# Fitting a minibinder to a bacterial ester cyclase

The binder covered a hydrophobic pocket formed by the helices and strands of a bacterial ester cyclase, along with the proline-containing loops around its rim. The 77-residue minibinder presented mainly its third helix and C-terminal tip, with its first helix alongside.

Target sequence: MTRVLRGAVLFGAVGLGLGCGGASQRAAESAGDVDAGVLAHNREIGTRYFNEVWNQGRVDVLDELLTDNYVNHTPSTPNPPRGPKGLKPIVQAIRQGFPDLHFQIEDMVVTKDRVVLRTVMTGTNTGELFGAPPTGRRVRVNQINIEEIRDGRIADHWRVTDELSIQKQLQAR

Starting binder: SDDDYISDDDFEFLKNFIEAVVEKYEDDDDPETKEVVKLVRDAKENSDSEEAYRKELKRIYRENFDFFLAEFIIMYI

The two are predicted to dock like this:
């Protein structure tokens, strides 16, 4: 970012110092100077969110992954309570309706404070959802998810879903 | 399916969801969508008690579940 971007000495940037002549090297880094450990952590959080919580039903993992005041900004009514306590019953209800629910992560972009995931959700409605008999319908839904990371946890979530596709899959046939 | 118990909290969620979906589509031009909207509005206006209304909402939801399932996926999945 300077290069250099400096930041991490392992990438040609220099370990940085304490205020005299060369001492500000620690502070000289450019916009590319992001700790590789932070990026790895954020990638892991985004991966565990889908693979452990949604794909395996491990809802208690949400206590590790989300902030206490987590907000899903996708419009919904009723709007779930903030934090893990609002999302856990949603995951459980959906997995009851779709026992074979699976999110495939197709692409992931990771920054120091964001994870963007392109996912494909598949499932077959073979279980009851809020008392409705299952339809046997299979769905395949493309989505883009944006997770804002704060203090090493997901604080905010935005999602766009291919709504026309899902409506055609369920209504047109 | 059978007449399994739905907790009061689960039904309050479902009721609020159904009413919000119907409000979202209240001006929709699709004839099948308009029919579902009318069924819910008629249930609210014509039911003699909260229990009767809840029974009608469960029936409408089950009989039109493809419509509501799409919206559930959009909102929550």
């Amino acid at each position: 970012m300077t290069r250099v971007l400096r930041g991490a000495v392992l990438f040609g940037a220099v370990g940085l110092g304490l205020g005299c002549g060369g001492a500000s090297q620690r502070a000289a880094e450019s916009a590319g100077d992001v700790d590789a450990g932070v990026l790895a952590h954020n990638r892991e959080i985004g991966t565990r969110y889908f693979n452990e919580v949604w794909n395996q039903g491990r809802v208690d993992v949400l206590d590790e992954l989300l902030t206490d005041n987590y907000v899903n900004h996708t419009p919904s009514t009723p709007n779930p309570p903030r934090g893990p306590k609002g999302l856990k019953p949603i995951v459980q209800a959906i997995r009851q309706g779709f026992p074979d629910l699976h999110f495939q992560i197709e692409d992931m972009v990771v920054t120091k404070d964001r994870v963007v995931l392109r996912t494909v959700m598949t499932g077959t409605n073979t279980g009851e959802l809020f008392g409705a008999p299952p339809t046997g319908r299979r769905v395949r839904v493309n989505q883009i998810n944006i997770e804002e990371i704060r203090d090493g946890r997901i604080a905010d979530h935005w999602r766009v879903t291919d709504e026309l596709s899902i409506q055609k899959q369920l209504q047109a046939r | 399916s059978d007449d399994d118990y739905i907790s009061d909290d689960d039904f309050e969620f479902l009721k609020n969801f159904i009413e919000a979906v119907v409000e979202k589509y209240e001006d929709d031009d699709d004839p099948e969508t308009k029919e579902v909207v009318k069924l819910v509005r008629d249930a609210k206006e014509n039911s003699d008690s909260e229990e009767a209304y809840r029974k009608e909402l469960k029936r409408i939801y089950r009989e039109n579940f493809d419509f509501f399932l799409a919206e559930f996926i959009i909102m929550y999945i």

All structures and binding outcomes here were computed, and none was measured. Each round altered the parent sequence, the best design up to that point. Substituted residues are always the binder's, and the partners they touched are the target's.

## Aromatic side chains and the rim loops

Round 1 combined F13V and Y76V. Phe13 had touched Pro78, Ile90 and Phe130, while Tyr76 lay against Ser76, Pro80 and Ile90 and hydrogen-bonded to the target backbone at Thr77 and Pro78. The pair underperformed in silico. Both valines kept hydrophobic partners but lost the Pro78 loop, probably for lack of reach.

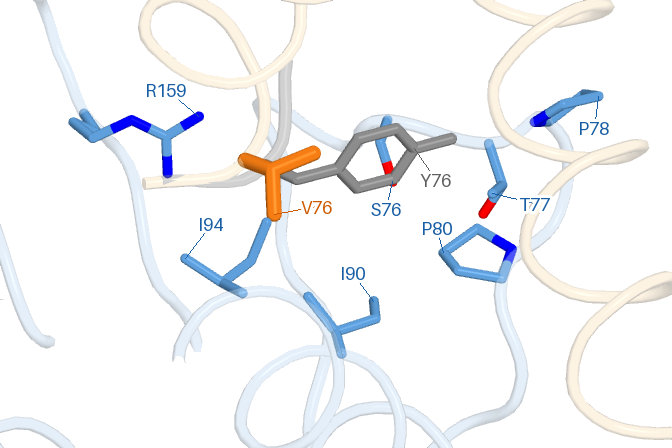
Y76V, with the old side chain gray, the new one orange and target residues, including Pro78 and Ile90, blue. Each close-up shows one of several predicted models, with close polar atoms joined by dashes; the text goes by what most predictions agree on, which may be fewer bonds.

Round 2 brought L14A, N16F, R62I and F72W. Leu14 had grazed Phe130, Asn16 met Pro78, Arg62 held the Gly131–Pro133 loop, and Phe72 touched Ile94, Leu129 and Phe130. The calculation showed no clear preference, so the parent sequence stayed. Trp72 retained only Phe130 and Ile62 only Pro133, losses perhaps offset elsewhere.

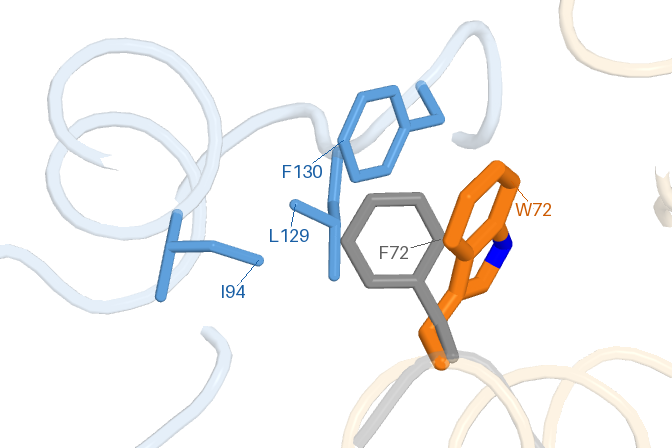
F72W beside target Ile94, Leu129 and Phe130.

In round 3, F17I and R62K replaced a phenylalanine that brushed target Thr77 and Pro78 and the arginine hydrogen-bonded to the Gly131 backbone. The calculation disfavored them. Neither new residue held a lasting contact, suggesting a looser grip on both rim loops despite the conserved charge.

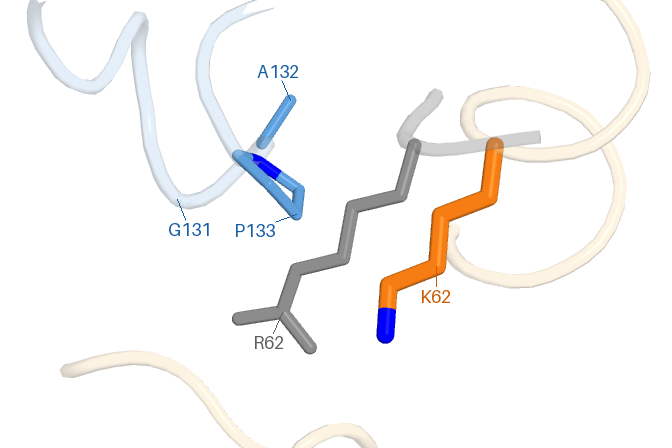
R62K beside target Gly131, Ala132 and Pro133.

## Along the third helix

Round 4 paired Y25R with L69V. Tyr25 had hydrogen-bonded to Gln167, and Leu69 sat among Phe98, Asn125 and Leu170. This design underperformed badly in silico. Arg25 formed a salt bridge with Glu163, but Val69 lost Asn125. Valine is shorter and less suited to helices, which may have contributed.

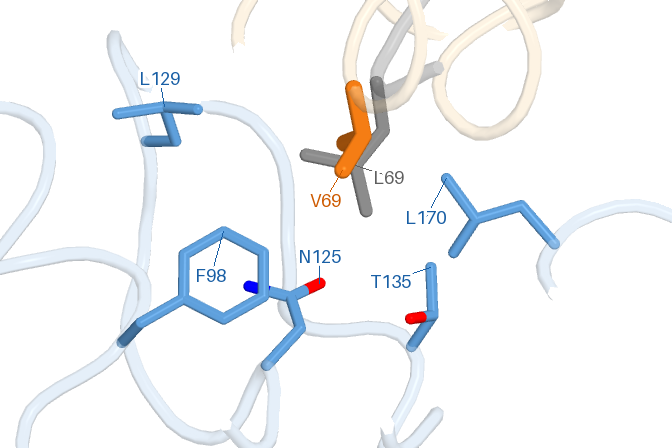
L69V among target Phe98, Asn125 and Leu170.

Round 5 made R62F, F65Y, F67H and Y76L. Arg62 and Phe65 had rested on the Ala132 loop, Phe67 had no regular partner, and Tyr76 gripped the Pro78 loop. The set was disfavored by the calculation. Tyr65 kept the same neighbors, but Phe62 and Leu76 lost hydrogen bonds to the target backbone, a plausible cost of purely hydrophobic replacements.

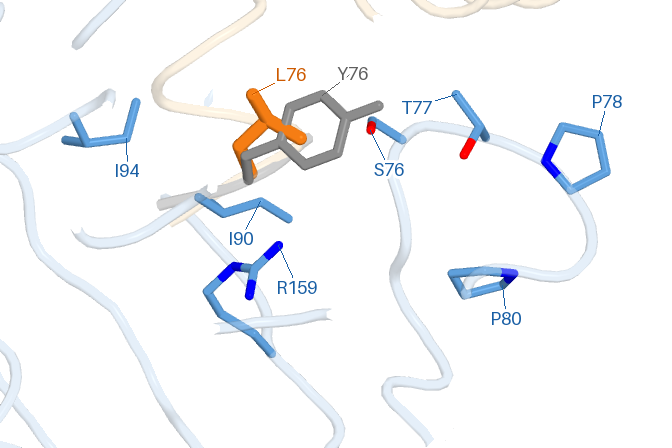
Y76L near target Ser76, Pro78 and Ile90.

D66Y and I74D followed in round 6. Asp66 had formed a salt bridge with Arg137, while Ile74 leaned on Glu163, Ile166 and Gln167. The calculation strongly disfavored the result. Tyr66 still hydrogen-bonded to Arg137, but Asp74 lost Ile166 and Gln167 and put a negative charge beside Glu163, probably causing repulsion.

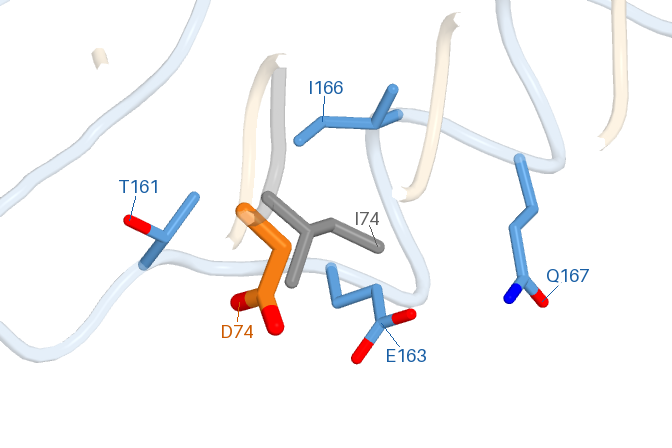
I74D beside target Glu163, Ile166 and Gln167.

## The pocket and its surroundings

Round 7 introduced Y61N and I77V. Tyr61 had touched Phe130 and Ala132 and hydrogen-bonded to the Leu129 backbone, while Ile77 sat against Ile94, Phe103 and Met121. The design outperformed in silico and became the parent sequence. Asn61 made only glancing contact, but Val77 kept the pocket partners and added Trp54. The smaller tip may have seated better, although neither substitution was tested alone.

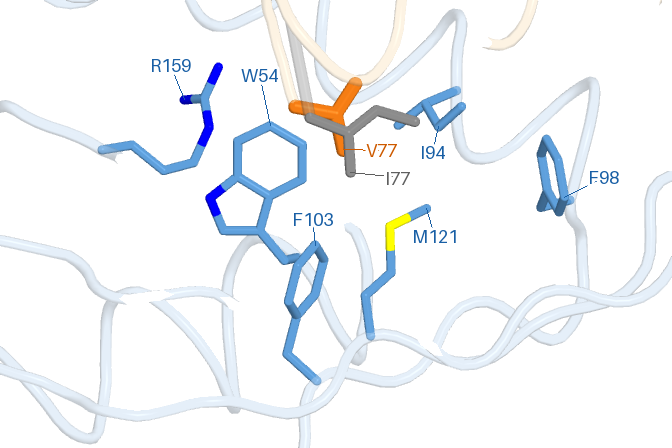
I77V among target Trp54, Ile94, Phe103 and Met121.

Round 8 combined F13Y, F67I, L69M and A70T. Phe13 had met Pro78 and Phe130, Phe67 skimmed Gln171, Leu69 occupied its Phe98 site, and Ala70 touched Gln167 and Leu170. It underperformed by a wide margin in silico. Tyr13 found backbone hydrogen bonds at Lys85 and Gly86, but Met69 kept only Asn125 and Thr70 hardly reached its neighbors, suggesting a poorly seated third helix.

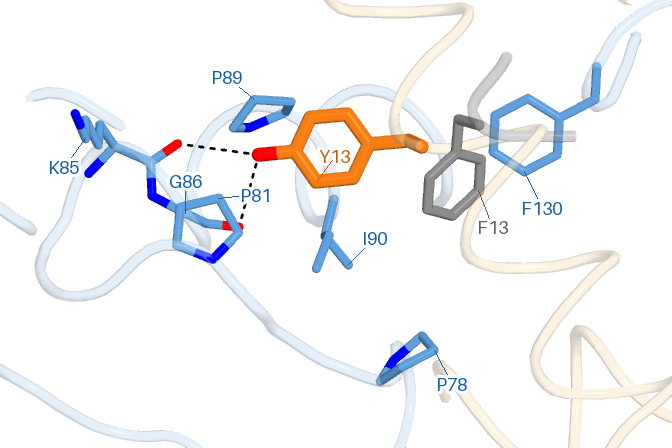
F13Y near target Lys85, Gly86, Pro89 and Ile90.

Round 9 tried F65V, F67M, I73F and V77K. Phe65 had covered Leu129 and Ala132, Phe67 lay near Gln171, and Ile73 and Val77 shared pocket partners Ile94 and Met121. The calculation heavily disfavored this set. Val65 lost Leu129, Phe73 lost Ile94, and Lys77 no longer engaged the target, probably because burying a charge among hydrophobic residues is costly.

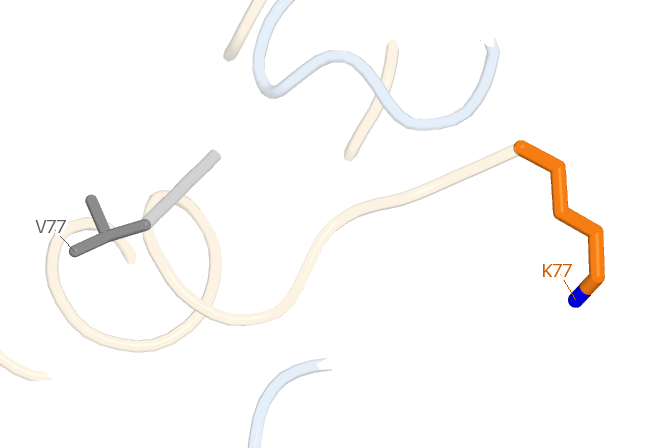
V77K, with the old binder laid onto the new pose and no target residue close enough to draw.

In round 10, D66G and V77T changed an aspartate then touching Gln171 and the valine in the pocket. The calculation favored the pair, and both were carried forward. Gly66 made little contact. The binder's Thr77 kept valine's partners and hydrogen-bonded to Gln143 and, through its backbone, Arg159. Its valine-like shape may have let the pocket accept a hydroxyl.

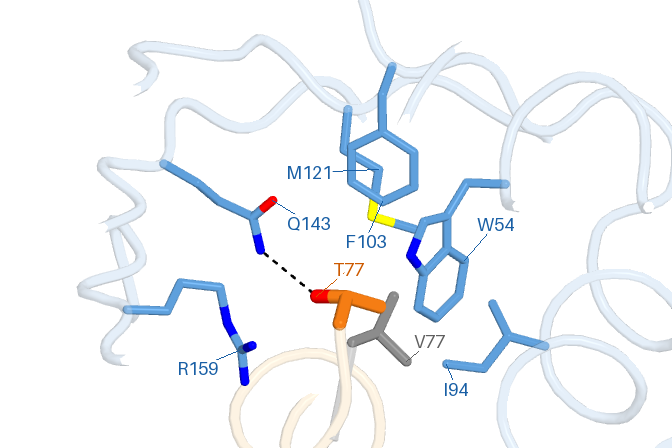
V77T among target Trp54, Phe103, Gln143 and Arg159.

## The flanks and the tip

Round 11 made N16D, E32D, F67W and A70L. Asn16 had brushed Pro78 and Asn79, Glu32 formed a salt bridge with Arg173, Phe67 touched Gln171, and Ala70 met Gln167 and Leu170. The variant underperformed severely in silico. It could not be placed reliably on the target, so contacts cannot explain the result.

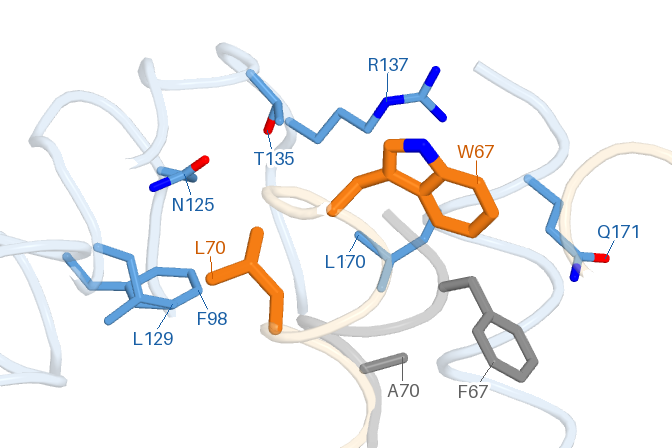
A70L and F67W, with target residues including Leu170 and Gln171.

Round 12 brought D10S, Y25R, V36E and F65Y. Asp10 had grazed Phe130, Tyr25 bonded to Gln167, Val36 had no consistent partner, and Phe65 covered Leu129 and Ala132. These were strongly disfavored by the calculation. Arg25 paired with Glu163 and Tyr65 bonded to the Leu129 backbone, so the new contacts explain little. Glu36 might have disturbed the binder's own fold.

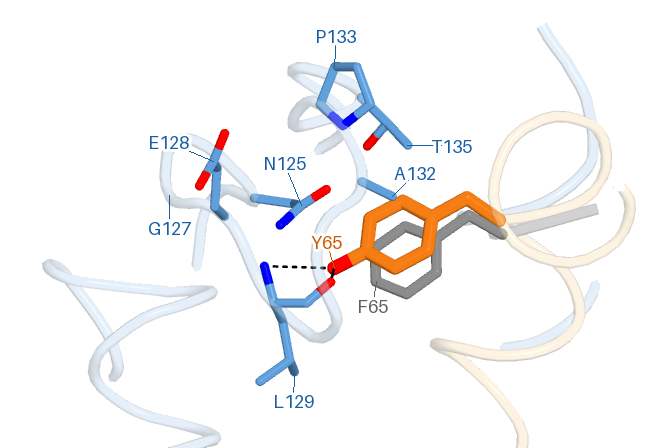
F65Y beside target Leu129, Ala132 and Thr135.

Round 13 combined F13L, K58I, G66P and T77V. Phe13 had touched Ile90 and Phe130, Lys58 and Gly66 made little or no contact, and the binder's Thr77 bonded to Gln143 and Arg159. Outperforming in silico, this became the parent sequence. Leu13 added Pro89, Ile58 and Pro66 only skimmed the target, and Val77 kept the hydrophobic contacts. Threonine's hydrogen bonds were apparently dispensable in this combination.

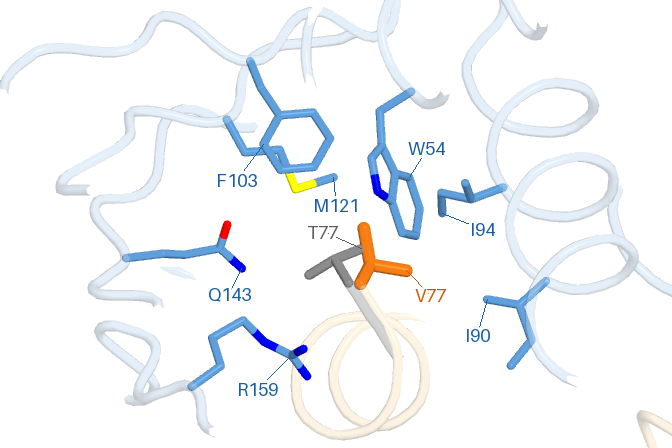
T77V among target Trp54, Ile94, Met121 and Gln143.

## Where the third helix meets the loops

Round 14 paired R62K with L69P. Arg62 had rested on Ala132 and Pro133, and Leu69 on Phe98, Asn125 and Leu170. The calculation sharply disfavored the pair. Lys62 shifted to Gly131, and Pro69 scarcely reached the target. Proline lacks a backbone hydrogen-bond donor and may also have distorted the helix.

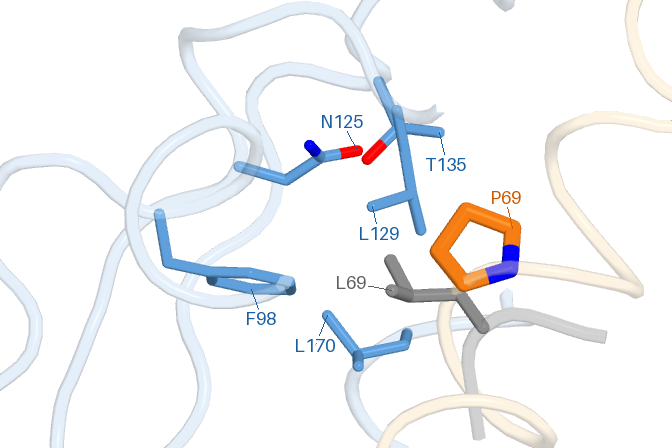
L69P near target Phe98, Asn125 and Leu170.

In round 15, I6V and L69Q replaced an isoleucine lying on Phe130 and that same leucine. The design underperformed in silico. Val6 only grazed Phe130, while Gln69 kept leucine's neighbors and hydrogen-bonded to Asn125. That bond may not have repaid the cost of burying a polar amide.

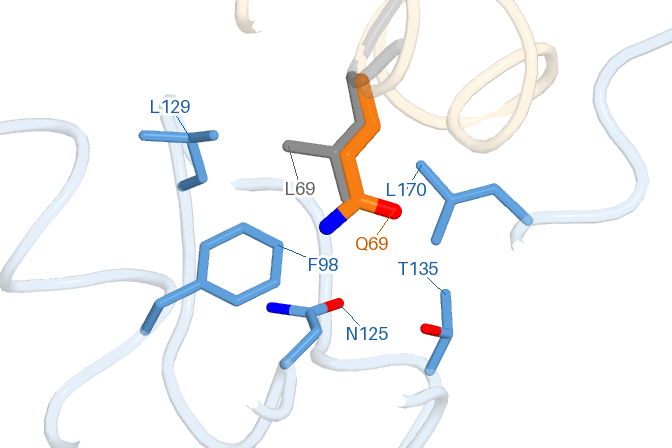
L69Q among target Phe98, Asn125 and Leu170.

Round 16 tried F65P and M75Y. Phe65 had covered Leu129, Ala132 and Thr135, and the Met75 backbone bonded to Asn72 and Arg159. The substitutions were disfavored by the calculation. Tyr75 traded those bonds for ones to the target's Ser76 and Thr77 backbone, while Pro65 merely brushed Thr135. Losing the aromatic cover probably contributed.

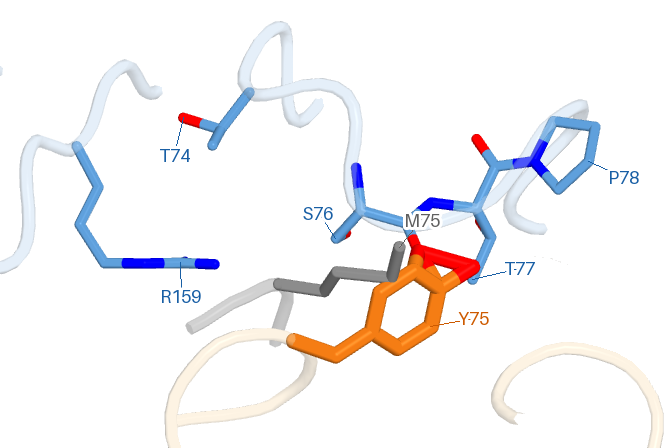
M75Y beside target Ser76, Thr77 and Arg159.

## What this surface wants

The best design came from round 13 and far outperformed the start in silico, carrying F13L, K58I, Y61N, D66P and I77V.

Final binder: SDDDYISDDDFELLKNFIEAVVEKYEDDDDPETKEVVKLVRDAKENSDSEEAYRKELIRINRENFPFFLAEFIIMYV

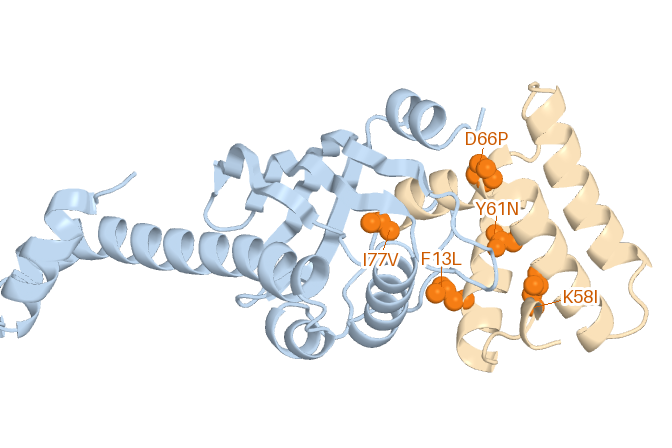
The final complex, with the target pale blue, the binder pale orange and side chains that differ from the start as orange spheres.

Because substitutions always came in groups, preferences at single positions remain inferences. The predictions favored a compact, uncharged residue at binder position 77, valine or threonine, in the pocket of target Trp54, Ile94, Phe103 and Met121. Behind it, they favored a hydrophobic helical face of Phe65, Leu69, Phe72, Ile73 and Ile74, with a small Ala70 and backbone hydrogen bonds to target Arg159. At the rim, the favored binder kept Tyr76 and Arg62 against the loops and set Leu13 on target Pro89, Ile90 and Phe130.

The predictions disfavored designs with lysine at the tip, aspartate at position 74 beside target Glu163, smaller aliphatic residues at 76, or any tested replacement of Leu69. Proline was accommodated at 66, but designs placing it at the contact positions 65 or 69 underperformed. Added hydrogen bonds and salt bridges were no reliable guide to better predicted binding.